# Fitting a minibinder to a YbjN domain

A tyrosine juts from a strand of the target, a YbjN domain-containing protein from Micromonosporaceae, with acidic residues close by and a partly hydrophobic sheet beyond it. Our 68-residue minibinder starts with a short strand paired to that strand and its first and third helices across the sheet. All structures and effects on binding described here come from computation, not from experiment.

Target sequence: MAPLSVQGITTALDDRGDRYYVDEDGTVGGQWGKGMLTFDRMGEQGEILHVRVVAQRRLPADRLMEAYAFCNAWNHDKLLPKAYVHDTGQGDLILAGDITTDLEHGVAAPQLGVLLHAAIVTSAQFADEVADLP

Starting binder: MSVEVKGDAEYIKEYMKRMISYFIDHSPELAEFIASFDIDDLDDEELEEMHARILKFFKEFLRKYLNR

Computed backbone of the complex, before any changes:
Amino acid sequence: MAPLSVQGITTALDDRGDRYYVDEDGTVGGQWGKGMLTFDRMGEQGEILHVRVVAQRRLPADRLMEAYAFCNAWNHDKLLPKAYVHDTGQGDLILAGDITTDLEHGVAAPQLGVLLHAAIVTSAQFADEVADLP
Amino acid sequence: MSVEVKGDAEYIKEYMKRMISYFIDHSPELAEFIASFDIDDLDDEELEEMHARILKFFKEFLRKYLNR
Repeated sequence: MAPLSVQGITTALDDRGDRYYVDEDGTVGGQWGKGMLTFDRMGEQGEILHVRVVAQRRLPADRLMEAYAFCNAWNHDKLLPKAYVHDTGQGDLILAGDITTDLEHGVAAPQLGVLLHAAIVTSAQFADEVADLP
Repeated sequence: MSVEVKGDAEYIKEYMKRMISYFIDHSPELAEFIASFDIDDLDDEELEEMHARILKFFKEFLRKYLNR
């Protein structure tokens, strides 16, 4: 068991053979499927893993009710990520998802690998389904 | 400014272009910045620096619209 760390995240991604960046704030990110993902540490001790996906496809604002219905169905039918819609106010919609995991007691490397794999697969699926909407 | 990337220069350039295309219409500052150079002309050191700057624009875009 070790505290959640950027190195723990990047080691898990390296084990998958993934490509990624690490910015100066310690955010890890990249593209999986048609989603742009970030992996952040939150909380006072950096103990909370926050995974966010932003679907590469945006929808026009006049499809707001369809976007809400899609995210509602997603949240009803899927465990991860928690999906939501943001209206930019500039004529388009961002569809996104979040996964938040409290690791205040630390995490073993194999467990973190399982968490990242699940987060990536489900988040990429979300973004890919957004891309496939009519 | 320090951004660590796992990938080669061609991958980094392609990913930067995709990221830019995603939010440039919501960032006049990015549009003005990108007009000042050609990504394909950057050497490795310039590429790393430009990638880091574009990531800052992207994080600001996300903060503005997704409150993080």

Each mutant is made from, and compared with, the best design so far, called the template. Target residues are marked as such; all others belong to the binder.

## Y11T

Tyr11, in the first helix, rests against target Arg19. Does threonine here compromise recognition of the target?

Yes, predicted recognition is compromised, and the template stays. No reliable pose emerges, but the short threonine probably cannot replace the ring's contact with arginine.

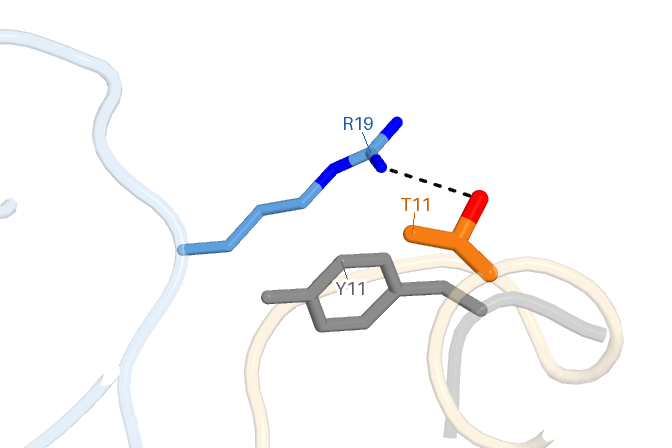
Y11T beside target Arg19, with the old side chain gray, the new one orange and target residues blue. In every panel, a dashed line is a polar contact in that particular model; the text counts only contacts that most of the models share.

## K56E+Y65M

In the third helix, Lys56 forms a salt bridge with target Glu24, while Tyr65 lies against target His86, Thr88 and Ile94 and hydrogen-bonds to target Gln90. Do these replacements make the binder stickier?

No, it is modelled as less sticky, with an uncertain placement, and is set aside. Charge repulsion, loss of the ring or both could be responsible.

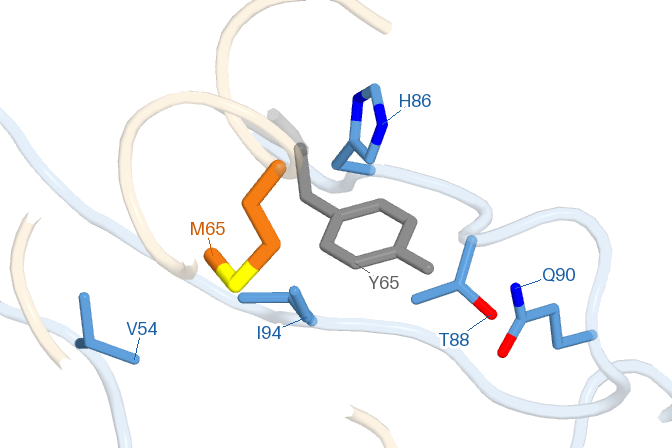
Y65M, laid onto the template's pose, with target Val54, His86, Thr88, Gln90 and Ile94.

## Y11W

Return to Tyr11 and its contact with target Arg19. What would you expect tryptophan to do to binding strength, if anything?

It is predicted to strengthen binding, and this mutant becomes the template. Trp11 reaches both Arg19 and Tyr20 of the target, while binder Arg18 gains contact with target Gln56. Together with the threonine result, this suggests that the spot rewards a broad aromatic surface.

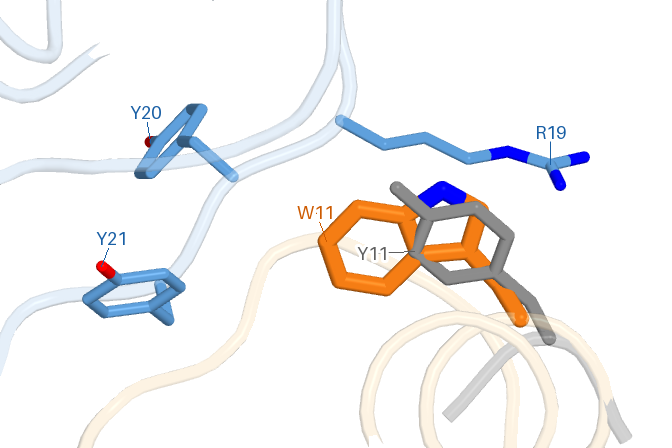
Y11W with target Arg19, Tyr20 and Tyr21.

## E4L+F58I

Glu4, in the strand, pairs backbone to backbone with target Val22; Phe58, in the third helix, touches target Met36. Can you predict the consequence of these replacements for target engagement?

Weaker engagement is predicted, without a dependable pose, so neither is kept. Leucine can still make backbone hydrogen bonds, which casts suspicion on the lost ring, but the two effects are not separated.

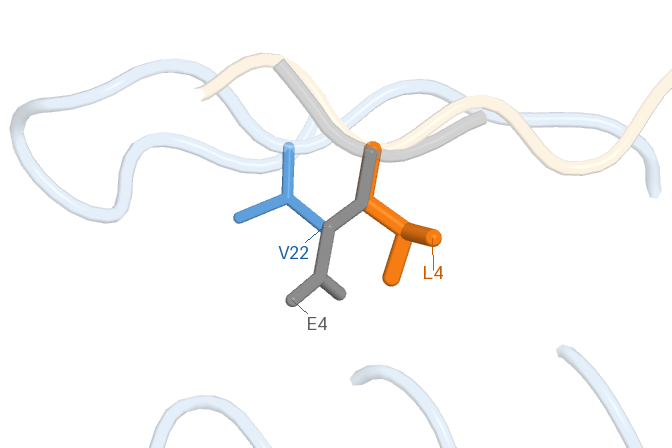
E4L beside target Val22.

## N67A

Asn67, in the tail, only grazes target Arg52. How would you describe the impact of alanine on binding?

Negligible, by the computation, and the template stands. Ala67 makes no lasting contact, and Arg18 loses touch with target Gln56. The asparagine apparently contributes little.

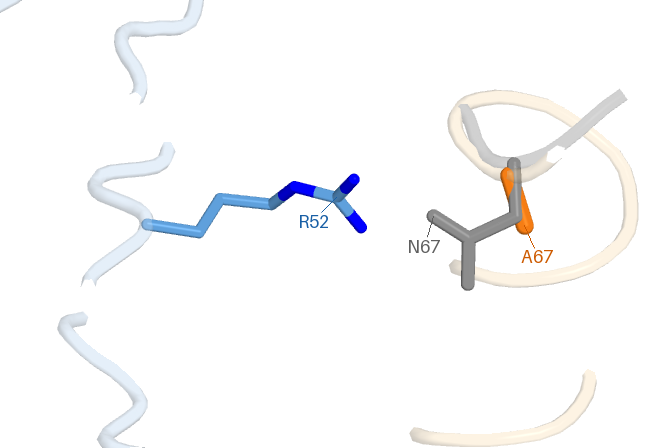
N67A near target Arg52.

## S2K+Y15M

Ser2 brushes target Val22 and Glu24. Tyr15, in the first helix, covers target Tyr21, Gly30 and Gln31, hydrogen-bonding to the glycine's backbone. Does replacing both compromise recognition?

No, predicted recognition improves, and both are carried forward. Lys2 makes only light contact. Met15 stays on target Gly30 and Gln31, while binder Met19 now meets target Tyr21. Arg18 and Ser21 gain hydrogen bonds to target Gln56 and Arg58, respectively. Flexible methionine may let the helix settle, though lysine's charge could also help near the acidic strand.

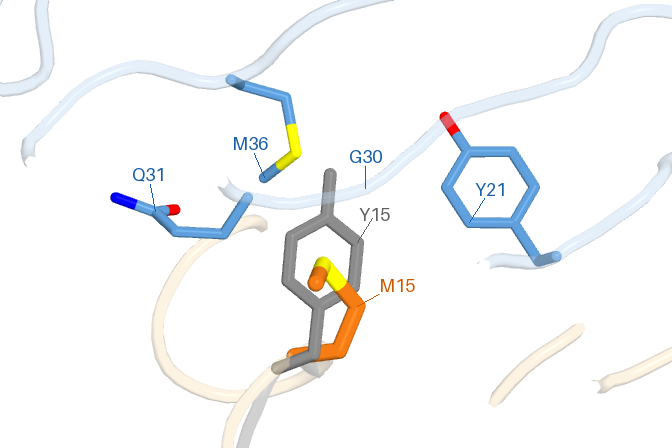
Y15M with target Tyr21, Gly30, Gln31 and Met36.

## R68N

The terminal Arg68 forms a salt bridge with target Asp98 but also presses against the like-charged target Arg52. Does asparagine make the binder stickier?

No, it is predicted to be about equally sticky, so arginine remains. Asn68 still touches target Arg52. Losing an attraction and a repulsion together may leave the balance unchanged.

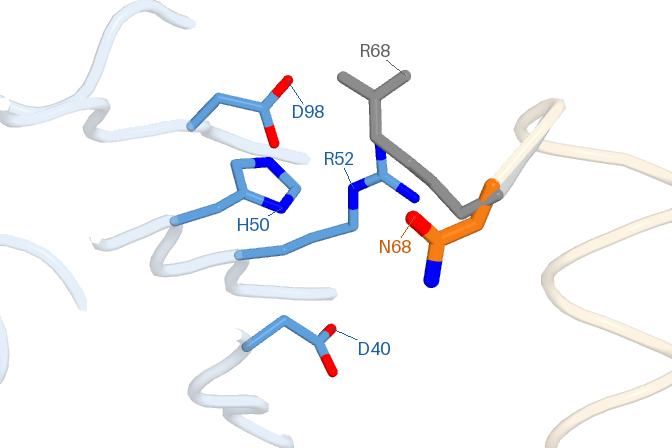
R68N with target Asp40, His50, Arg52 and Asp98.

## M1Y+H26N

Met1 skims target Glu24. His26, in the loop after the first helix, hydrogen-bonds to target Arg58, Gln90 and Asp92. What would you expect this pair to do to binding?

Stronger binding is predicted, giving a new template. Asn26 retains the bonds to target Arg58 and Gln90, while Tyr1 makes only glancing contact. Lys2 gains a backbone hydrogen bond to target Glu24, and Phe61 meets target Arg58. The benefit may lie in these indirect adjustments; neither replacement can claim it alone.

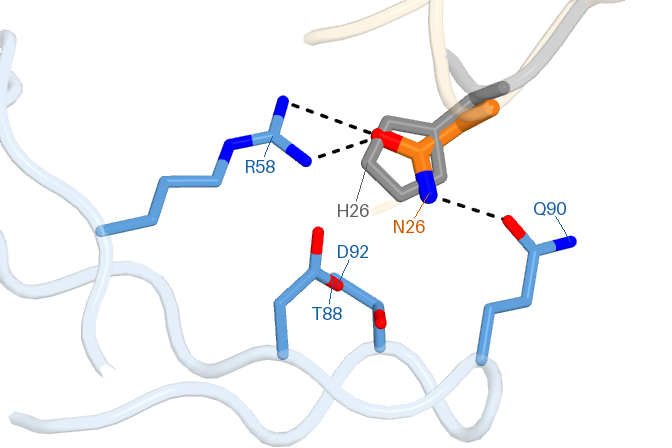
H26N with target Arg58, Thr88, Gln90 and Asp92.

## E4D+R18Q+F58A+K59R

Glu4 pairs with target Val22, and Arg18, in the first helix, hydrogen-bonds to target Gln31 and Gln56. Phe58 touches target Met36, and neighboring Lys59 bridges target Asp23 and Asp25. What consequence do you predict for engagement?

Computed engagement is much weaker, and the mutant is dropped. Gln18 and Arg59 keep those polar partners, but Asp4 and Ala58 lose steady contact. Lys2 also loses its backbone bonds to target Glu24, and Lys6 its salt bridge to target Asp14. Aspartate, a poor strand former, may loosen the pairing, while alanine removes hydrophobic cover.

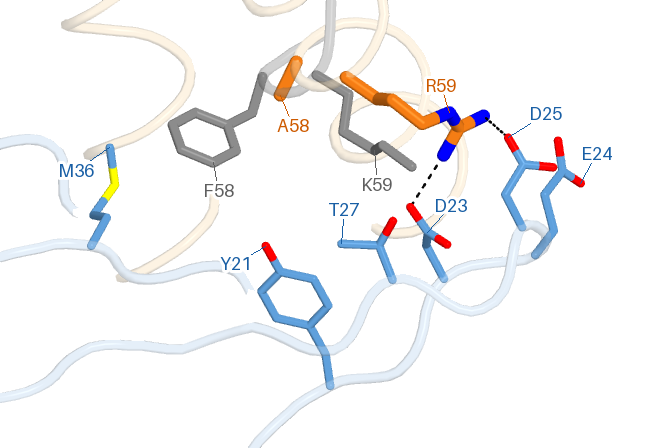
K59R and F58A with target Tyr21, Asp23, Glu24, Asp25, Thr27 and Met36.

## V5Y+Y65T

Val5, in the strand, scarcely reaches target Tyr20 and Tyr21. Tyr65 contacts target His86, Thr88, Gln90 and Ile94. How would you describe the impact of replacing both?

Strongly negative, in the prediction; the template holds. Tyr5 gains contact with target Tyr21, but Thr65 retains only target His86, and the amino terminus rearranges. Lost reach at position 65 is a plausible cause, consistent with the methionine mutant, although neither isolates it.

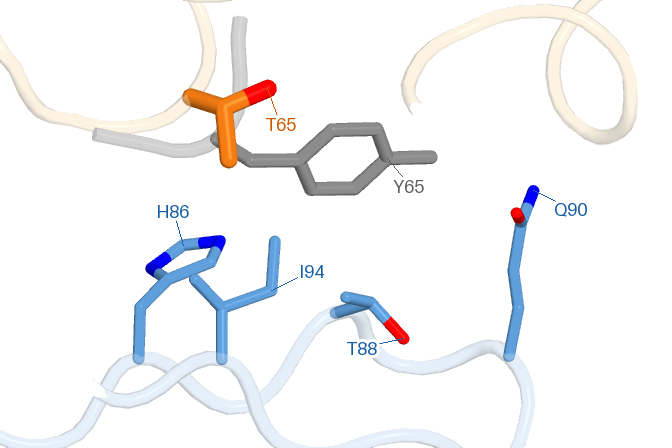
Y65T with target His86, Thr88, Gln90 and Ile94.

## Y1F+W11R+Y22H+L62I

Tyr1 and Leu62 touch the target lightly, and Trp11 lies on target Arg19 and Tyr20. Tyr22, in the first helix, nestles among target Met36, Val54, Ala55 and Gln56, hydrogen-bonding to the backbone there. Do these replacements compromise recognition?

Yes, predicted recognition suffers severely, and none is kept. There is no trustworthy pose to inspect, but replacing two well-seated aromatic residues probably matters more than the conservative changes at positions 1 and 62.

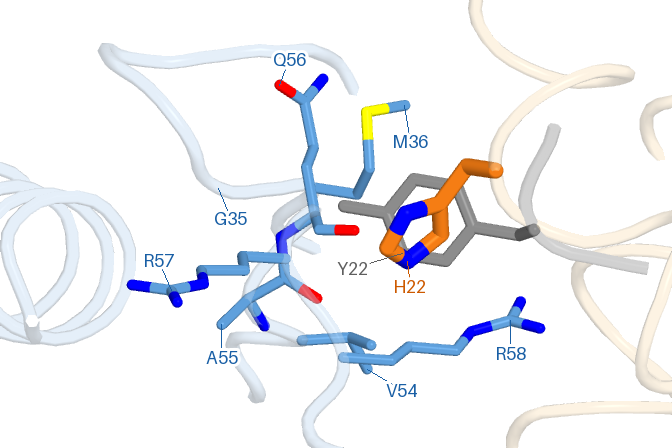
Y22H with target Gly35, Met36 and Val54 through Arg58.

## Y22A+L66K

Tyr22 fills that niche by target Met36, while Leu66, in the third helix, leans on target Arg52, Val54 and His86. Does this pair make the binder stickier?

No, it is modelled as far less sticky, cannot be placed with confidence and is discarded. Alanine would leave the niche empty, and lysine would bring positive charge beside target Arg52; either could be costly.

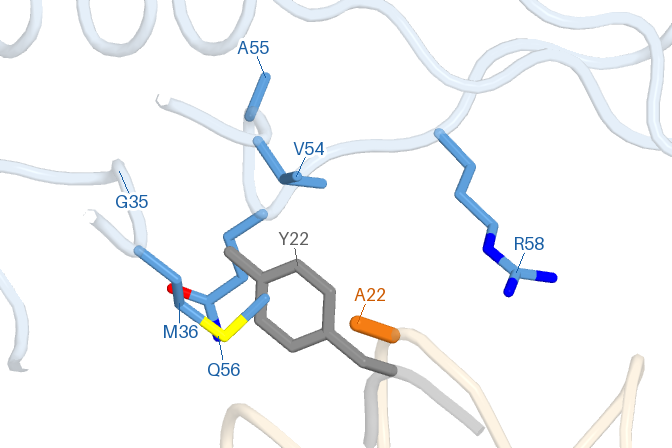
Y22A with target Gly35, Met36, Val54, Ala55, Gln56 and Arg58.

## M19L+L55V

Met19 and Leu55 meet target Tyr21 from the first and third helices. What would you expect shorter hydrophobic side chains to do to binding?

They are predicted to strengthen it, and both enter the template. Val55 stays on target Tyr21, whereas Leu19 merely brushes target Met36. Tyr1 takes over from Lys2 in pairing with target Glu24 and also reaches target Val6 and Asp25. The contacts at the replaced positions do not explain the gain.

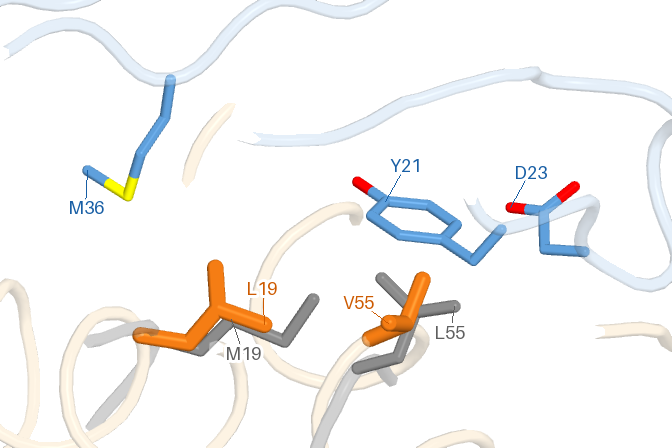
L55V and M19L with target Tyr21, Asp23 and Met36.

## E4K+D25K

Glu4 pairs with target Val22, and the loop residue Asp25 grazes target Gln90. How would you describe the impact of reversing both charges?

Negligible, according to the prediction, so the template is unchanged. Lys4 preserves the pairing and Lys25 has no steady partner, suggesting that neither charge matters much.

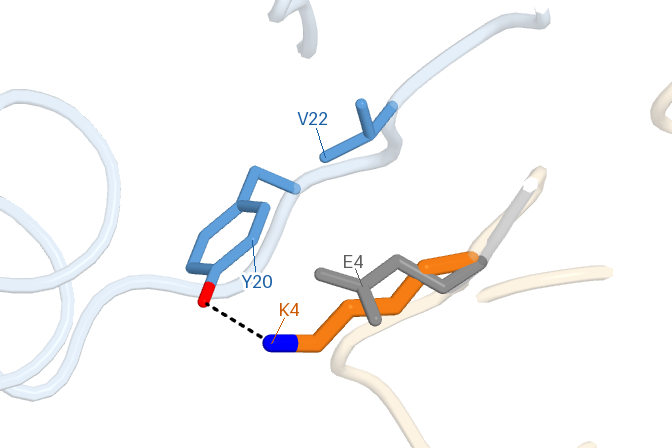
E4K with target Tyr20 and Val22.

## K2Y+L66V

Lys2 lightly touches target Val22 and Asp23; Leu66 rests on target Arg52 and His86. Do these replacements compromise recognition?

Yes, computed recognition falls sharply, and both are left behind. Val66 keeps its neighbors and even adds target Ile94, but Tyr2 has no lasting contact, and Tyr1 loses target Val6, Asp25 and Gly26. A disturbed amino terminus may be responsible, though valine's poorer fit to a helix could contribute.

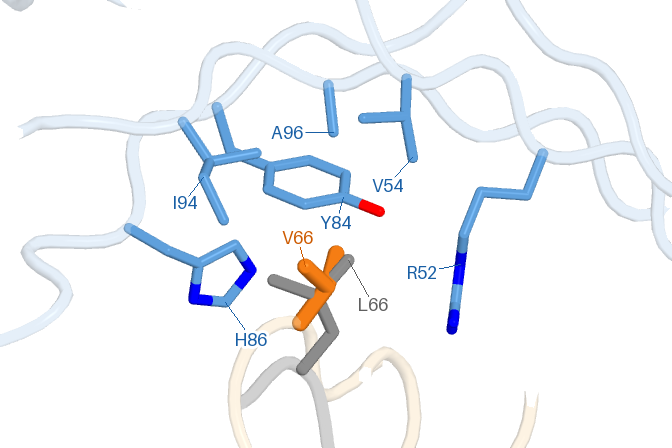
L66V with target Arg52, Val54, Tyr84, His86, Ile94 and Ala96.

## N26Q+R68N

Asn26 hydrogen-bonds to target Arg58 and Gln90. Arg68 touches target His50 and Arg52 and forms a salt bridge with target Asp98. Does this pair make the binder stickier?

No, less sticky by prediction, so the template remains. Gln26 bonds to target Arg58 and Asp92, and Asn68 hardly reaches the target. Since R68N alone is neutral in an earlier template, the longer glutamine is the likelier cause.

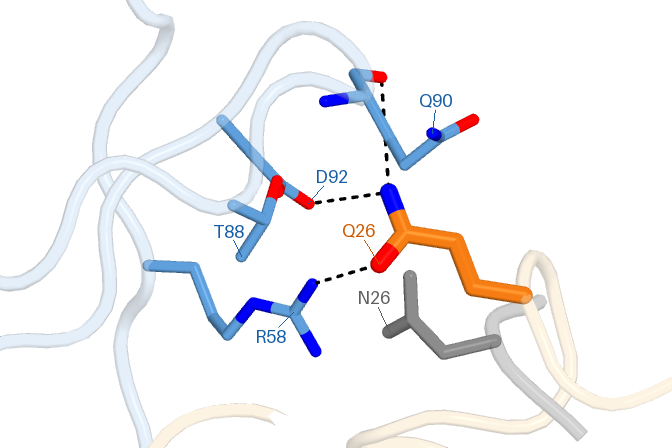
N26Q with target Arg58, Thr88, Gln90 and Asp92.

## E4K+R18L+S36T+H51F

Glu4 pairs with target Val22, and Arg18 bonds to target Gln31 and Gln56. Ser36, in the second helix, has no steady target contact; His51, in the third, touches target Tyr21. What do you predict for engagement?

Computed engagement is stronger, and all four are adopted. Lys4 keeps the pairing, Leu18 rests on target Gln31, Thr36 stays clear, and Phe51 meets target Tyr21. Lys2 again pairs with target Glu24 in place of Tyr1, Leu19 settles on target Met36, and Tyr22 bonds to target Gln31. More hydrophobic packing may help, but the individual contributions are unresolved.

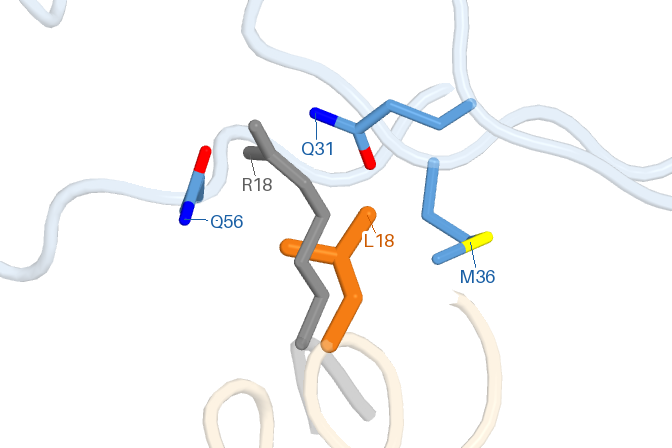
R18L with target Gln31, Met36 and Gln56.

## F23Y

Phe23, just past the first helix, skims target Arg58. How would you describe the impact of adding a hydroxyl group?

Negative, in the prediction, so phenylalanine stays. Tyr23 still only skims that arginine, but neighboring Tyr22 loses contact with target Gln31 and Gly35. The hydroxyl may act indirectly, by shifting how Tyr22 sits.

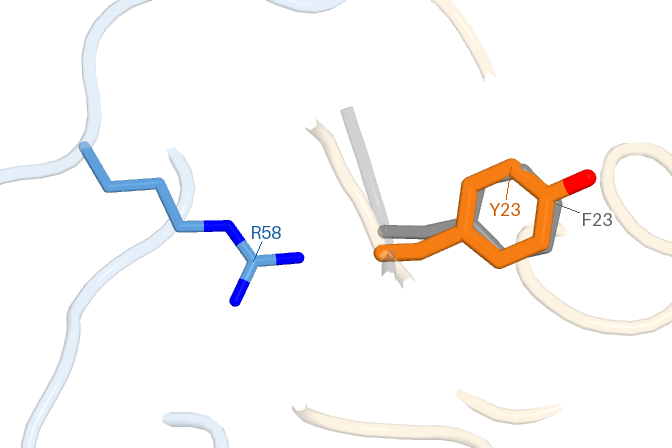
F23Y near target Arg58.

## What this target wants

The best design is the E4K+R18L+S36T+H51F mutant, which also inherits M1Y+S2K+Y11W+Y15M+M19L+H26N+L55V. Its interface is confidently modelled, and its predicted binding is far better than the starting binder's.

Best binder: YKVKVKGDAEWIKEMMKLLISYFIDNSPELAEFIATFDIDDLDDEELEEMFARIVKFFKEFLRKYLNR

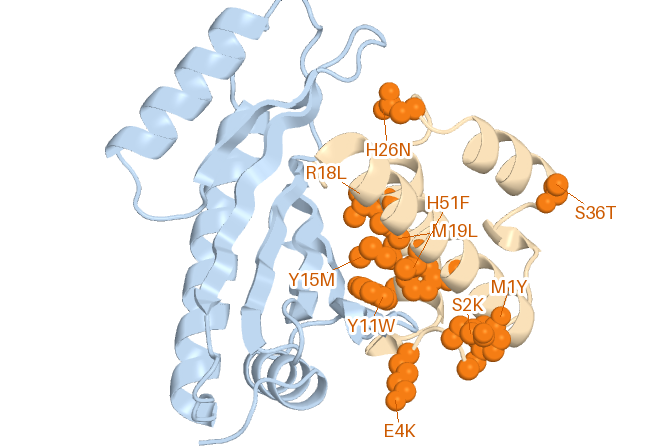
The whole complex, with the target pale blue, the binder pale orange and side chains that differ from the start as orange spheres.

The predictions favor a binder whose positions 2, 4 and 6 pair through the backbone with target Glu24, Val22 and Tyr20, with lysines at 6, 56 and 59 facing nearby acidic residues. They favor a broad aromatic at 11, where tryptophan is the only gain traced to a single replacement.

Across the sheet, the favored pattern is hydrophobic: Phe51 and Val55 on target Tyr21, Leu18 on target Gln31, and Met15, Leu19 and Phe58 around target Met36. Tyr22 and Tyr65 combine ring packing with hydrogen bonds, Leu66 lies on target Arg52 and His86, and a short amide at 26 reaches target Arg58 and Gln90.

The predictions argue against threonine at 11 and tyrosine at 23. Less certainly, because the evidence comes from combined replacements, they discourage shrinking the aromatics at 22, 58 and 65, or placing tyrosine at 2, aspartate at 4, glutamine at 26, or lysine or valine at 66. Positions 25, 67 and 68 appear more forgiving.